# Side-chain variation in a nanobody directed at a Streptomyces anti-sigma factor antagonist

The surface covered by the binder was a largely helical patch of a Streptomyces anti-sigma factor antagonist, where aliphatic side chains lay beside polar and charged ones. The binder was a 120-residue nanobody, numbered sequentially rather than by an antibody scheme. All complexes were modelled, and all outcomes were predicted from them, not measured.

Target sequence: MSPLKITVRGAATGPVVEISGDLDYSSATELRETLPTLALRPGGRLVLDLARMTFCDSSGITALIAARNHALDAGADMALAAVPAHTLRILHIVGLDQIFPLLPSSDSDSGSENAALS

Starting nanobody: DVQLVESGGGLVQAGGSLGLSCAASGTITNILRMGWYRQAPGKQREMVATSLLGLLTDYADSAKGRFTISRDNAKNTVYLQMNSLKPEDTAVYYCNYLELIRGYTIPDYWGQGTQVTVSS

Initially, binder Asn30 in CDR1 hydrogen-bonded to target Ser58, and binder Leu32 lay against target Ser58 and Val94. In CDR2, Leu52, Leu53 and Leu55 together covered target Ser58, Ile61, Thr62, Ile65, Val94 and Leu96. In CDR3, Leu100, Tyr104 and Ile106 collectively met target Asp57, His86 and Ile90. Each design introduced swaps into the best nanobody so far, the template, and was compared with it.

## Design 1

The swaps p.Ile106Val/p.Pro107Leu gave a predicted gain and were carried forward. Binder Ile106 had rested on target Ile90, whereas the shorter valine met target Ile93. Position 107 made no lasting contact either way, although removing proline may have relaxed the loop. Neither swap could be credited alone.

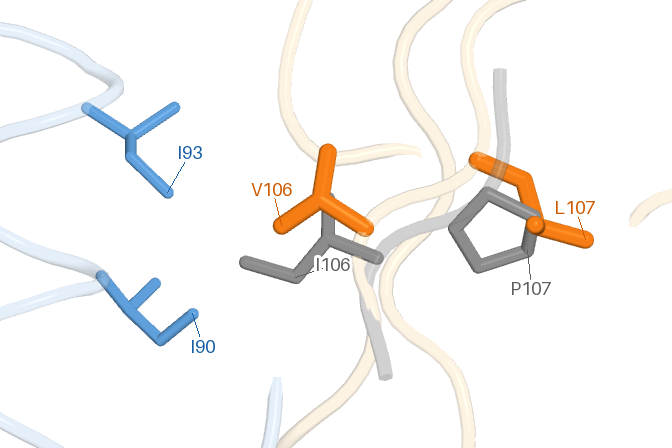
The swaps p.Ile106Val/p.Pro107Leu near target Ile90 and Ile93, with old side chains gray, new ones orange and target residues blue. These views use one predicted model apiece and draw its polar contacts as dashes; the text counts only contacts that most of the models share.

## Design 2

Predicted affinity fell sharply with p.Leu52Trp/p.Leu53Tyr. In the template, Leu52 contacted target Val94 and Leu96, and Leu53 contacted target Ser58 and Ile61. The variant could not be placed reliably, perhaps because two adjacent aromatic rings were too bulky for this patch.

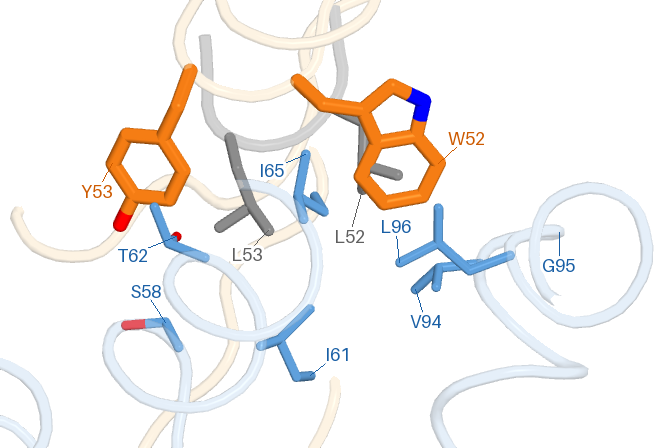
The swaps p.Leu52Trp/p.Leu53Tyr with target Ser58, Ile61, Val94 and Leu96.

## Design 3

The pair p.Leu56Thr/p.Leu98Val was predicted to be strongly deleterious. Binder Leu56 had leaned on target Ile65, while binder Leu98 grazed target Ile93 and Val94. No dependable binding mode emerged, and the shorter replacements may have failed to reach these nonpolar residues.

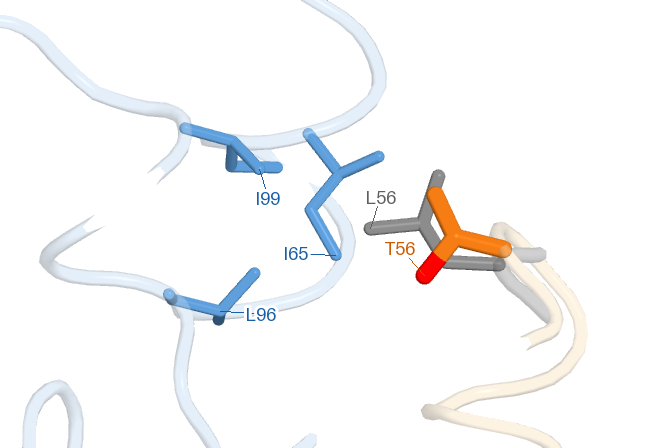
The swap p.Leu56Thr, superposed on the template pose, with target Ile65, Leu96 and Ile99.

## Design 4

A large predicted loss followed p.Asn30Tyr/p.Leu53His/p.Tyr104Leu/p.Val106Phe. Binder Tyr104 had contacted target His86 and hydrogen-bonded to target Arg89 through backbone, and the other three residues had engaged target Ser58, Ile61 and Ile93. With all three loops altered and the resulting complex uncertain, no single cause could be assigned.

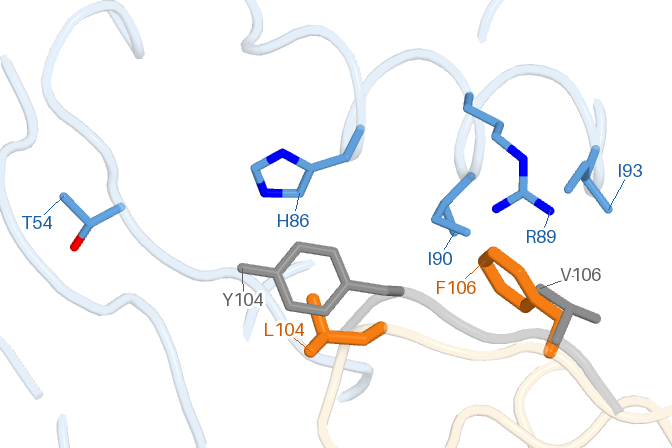
The swaps p.Tyr104Leu/p.Val106Phe, superposed on the template pose, with target His86, Arg89 and Ile93.

## Design 5

The predicted effect of p.Asn30Thr/p.Leu52Phe/p.Leu100Glu/p.Gly103Asn was strongly negative. Binder Leu100 had lain against target Asp57 and Ile90, so glutamate may have brought like charges together. Binder Gly103 had skimmed target Phe55, Cys56, His86 and Ile90, possibly leaving little room for a side chain. Without a credible pose, the swaps at positions 30 and 52 remained equally suspect.

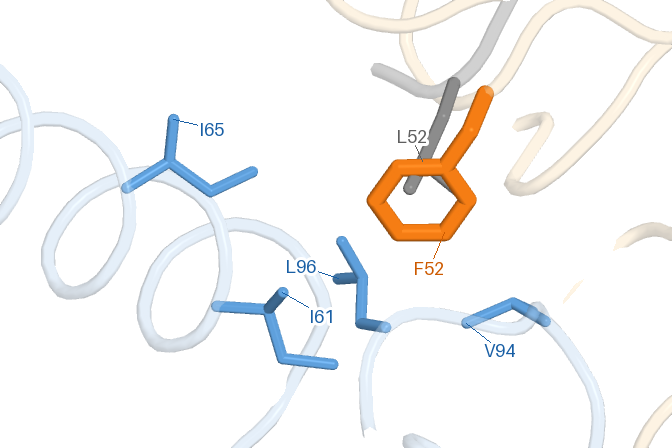
The swap p.Leu52Phe among target Ile61, Ile65, Val94 and Leu96.

## Design 6

The single swap p.Thr105Asp was predicted to be beneficial and entered the template. Threonine had lacked a stable partner, whereas aspartate formed a salt bridge with target Arg89. This charge pairing probably explained the gain, though binder Asn30 also acquired a hydrogen bond to the backbone of target Ser58.

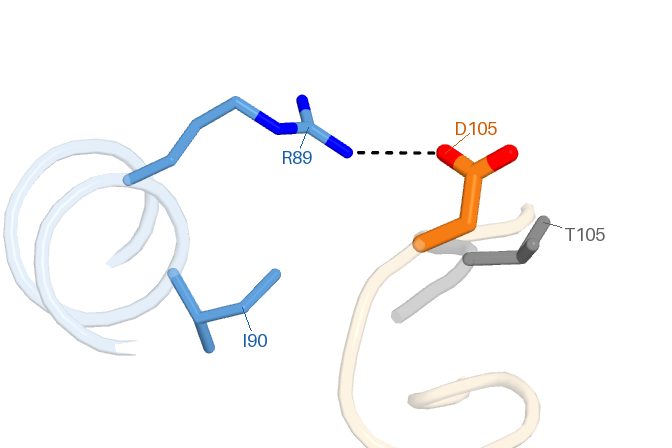
The swap p.Thr105Asp beside target Arg89 and Ile90.

## Design 7

With p.Leu100Ile, predicted affinity fell. Isoleucine kept the contacts with target Asp57 and Ile90 and added target Ser58, but binder Asn30 ceased to pack against that serine. Branching nearer the backbone may have crowded the neighbouring interaction, and leucine was retained.

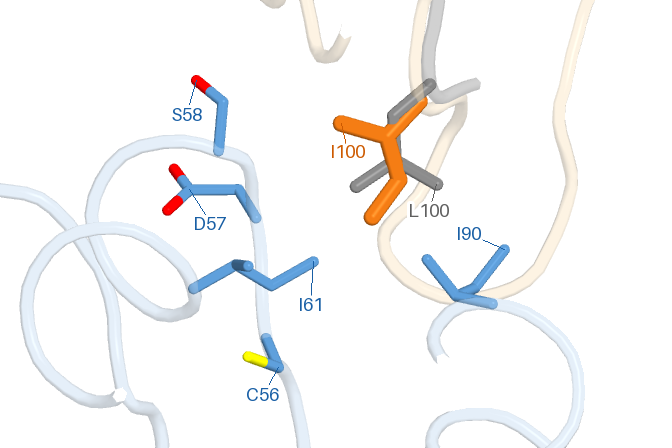
The swap p.Leu100Ile with target Asp57, Ser58 and Ile90.

## Design 8

The combination p.Ile31Pro/p.Leu32Ser/p.Leu53Phe/p.Asp105Leu produced a large predicted loss. In the binder, Leu105 could not keep the salt bridge to target Arg89, Ser32 did not reach target Val94, and Asn30 and Pro31 lost touch with target Ser58. Binder Phe53 spread onto target Ile65, Val94 and Leu96, and binder Arg33 and Leu56 also gained contacts, but these apparently could not compensate.

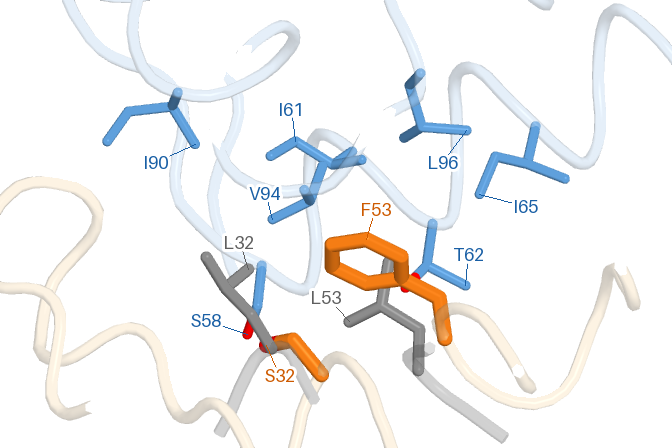
The swaps p.Leu32Ser/p.Leu53Phe with target Ser58, Ile61, Ile65, Val94 and Leu96.

## Design 9

For p.Leu32Trp/p.Leu52Glu, the predicted effect was severely negative. Both leucines had contacted target Val94, and the variant found no well-defined orientation. A bulky indole at position 32, a carboxylate facing target Val94 and Leu96, or both could have disrupted this hydrophobic contact.

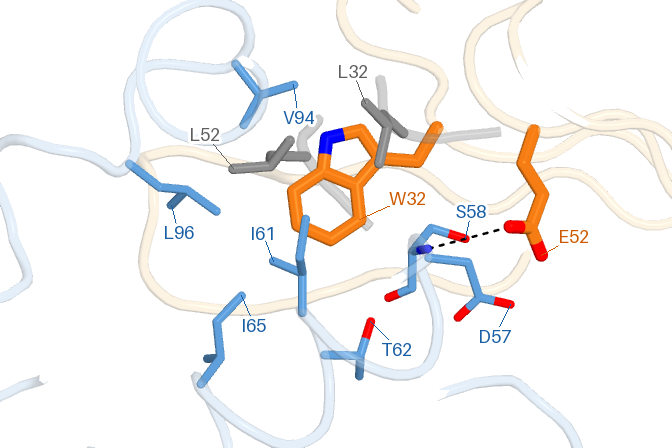
The swaps p.Leu32Trp/p.Leu52Glu near target Ser58, Val94 and Leu96.

## Design 10

Predicted affinity dropped steeply after p.Asn30Leu/p.Leu98Ile/p.Gly103Tyr/p.Asp105Phe. The swaps removed the amide facing target Ser58 and the carboxylate paired with target Arg89, while altering two positions that had only brushed the target. Losing those polar groups was a plausible cause, but the model was too uncertain to establish it.

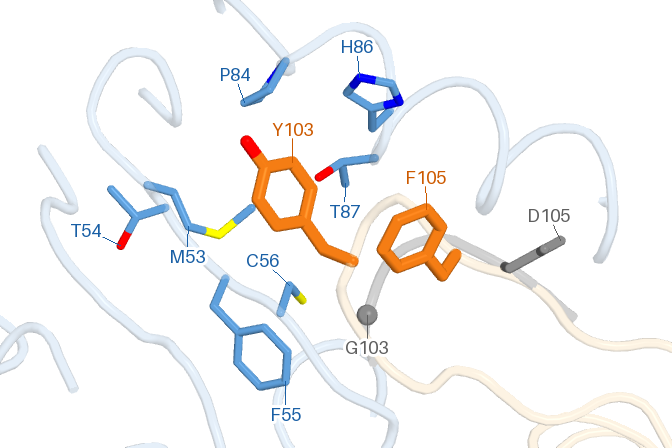
The swaps p.Gly103Tyr/p.Asp105Phe with target Phe55, Cys56 and His86.

## Design 11

The swaps p.Leu100Trp/p.Val106Trp were predicted to be highly deleterious. Binder Trp100 added target Cys56, Ser58 and Ile61 to its partners, and binder Trp106 stayed on target Ile93. Despite further new contacts elsewhere, target Ser58 lost its packing with binder Asn30 and Leu53 and its backbone hydrogen bond to the former. The large rings may have displaced these neighbours.

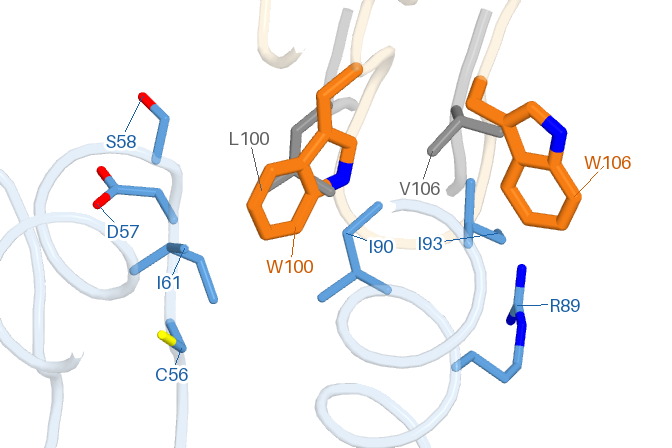
The swaps p.Leu100Trp/p.Val106Trp with target Asp57, Ser58, Ile90 and Ile93.

## Design 12

Predicted affinity rose with p.Leu56Tyr, which joined the template. Leucine had by then only grazed target Ile65, Leu96 and Ile99, whereas tyrosine packed against all three. Its longer, flat side chain probably spanned a gap to this hydrophobic cluster.

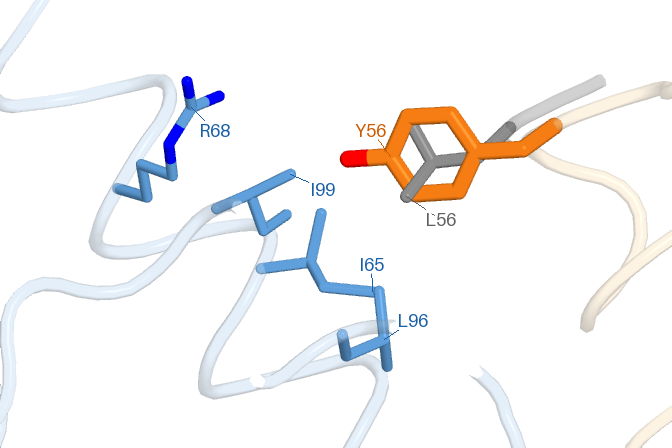
The swap p.Leu56Tyr with target Ile65, Arg68, Leu96 and Ile99.

## Design 13

The swap p.Asp58Asn was predicted to be roughly neutral and was not retained. Neither side chain at binder position 58 held a steady contact with the target, consistent with the charge there mattering little.

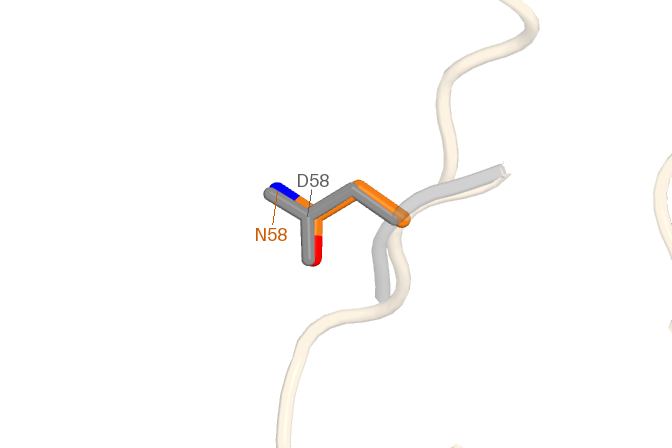
The swap p.Asp58Asn, with no target residue near enough to draw.

## Design 14

A predicted gain accompanied p.Ile31Val/p.Leu55Ile/p.Glu99Gln/p.Leu107Lys, and all four swaps were kept. Binder Ile55 contacted target Ile65 as leucine had, binder position 31 gave up a marginal contact with target Ser58, and binder positions 99 and 107 still had no persistent partners. The contacts did not explain the improvement.

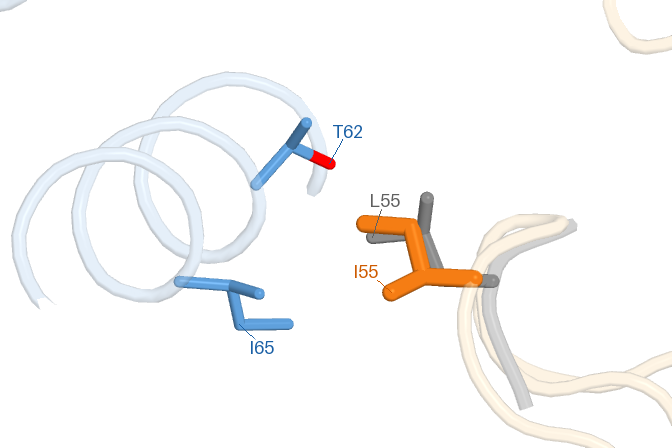
The swap p.Leu55Ile beside target Thr62 and Ile65.

## Design 15

The predicted effect of p.Leu52Val/p.Leu100Asn was strongly negative. Binder Val52 still reached target Val94 and Leu96, but binder Asn100 lost target Asp57 and kept only Ile90, which binder Leu32 now also touched. Binder Asn30 no longer packed against target Ser58. A polar amide may have replaced leucine poorly, although the smaller valine could also have contributed.

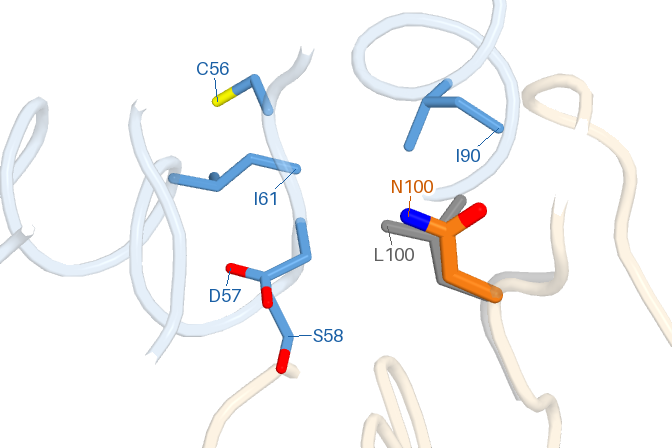
The swap p.Leu100Asn with target Asp57, Ser58 and Ile90.

## Design 16

The set p.Asn30Asp/p.Leu32Ile/p.Leu52Met/p.Tyr56Asn brought a large predicted loss. It removed the ring covering target Ile65, Leu96 and Ile99, reshaped two partners of target Val94, and introduced a negative charge near target Asp57. Any of these might have mattered, but no trustworthy complex was obtained.

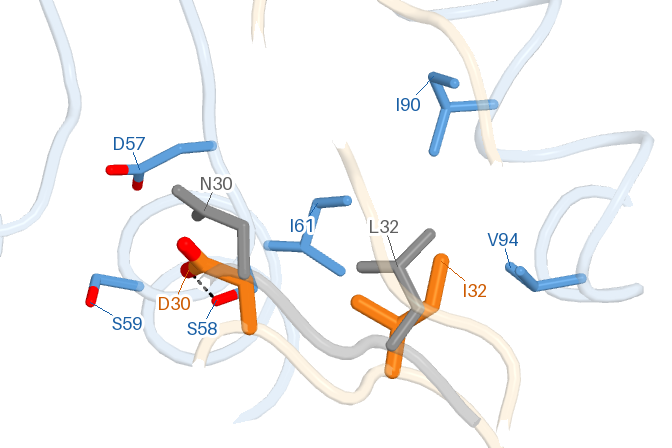
The swaps p.Asn30Asp/p.Leu32Ile near target Asp57, Ser58 and Val94.

## Design 17

Predicted affinity fell with p.Asn30Ser, leaving the template unchanged. Serine preserved both hydrogen bonds to target Ser58 but not the packing against it, while binder Leu32 gained a contact with target Ile90. Asparagine therefore seemed to contribute through its shape as well as its hydrogen bonds.

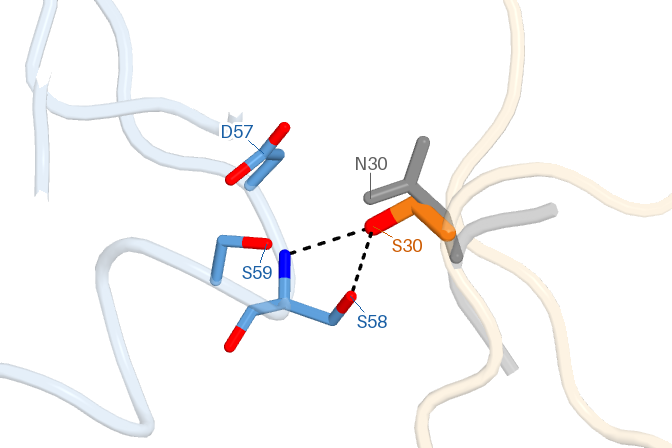
The swap p.Asn30Ser with target Asp57, Ser58 and Ser59.

## Interface preferences of the target

Design 14 was the best overall, with a large predicted gain over the start and a confidently modelled interface. It carried p.Ile31Val/p.Leu55Ile/p.Leu56Tyr/p.Glu99Gln/p.Thr105Asp/p.Ile106Val/p.Pro107Lys.

Final nanobody: DVQLVESGGGLVQAGGSLGLSCAASGTITNVLRMGWYRQAPGKQREMVATSLLGIYTDYADSAKGRFTISRDNAKNTVYLQMNSLKPEDTAVYYCNYLQLIRGYDVKDYWGQGTQVTVSS

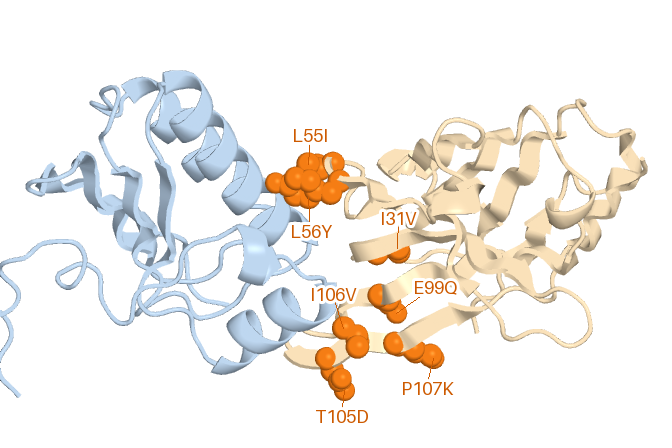
The final complex, with the target pale blue, the binder pale orange and side chains differing from the start as orange spheres.

The predictions favored a binder with medium-sized aliphatic side chains at its centre. Its Leu32, Leu52, Leu53 and Ile55 covered target Ser58, Ile61, Ile65, Val94 and Leu96, while its Val106 met target Ile93 and its aromatic Tyr104 met target His86. These positions were only ever changed alongside others, so their individual requirements remained tentative. Single swaps supported four binder choices more directly: asparagine at 30 to bond with and pack against target Ser58, leucine at 100 over target Asp57 and Ile90, aspartate at 105 opposite target Arg89, and tyrosine at 56 across target Ile65, Leu96 and Ile99.

The predictions disfavored combinations that put bulky aromatic or polar residues at binder positions 32, 52, 53 and 100, shortened position 56, or removed the charge at 105. They also argued against adding contacts at the expense of the fit between binder Asn30 and target Ser58.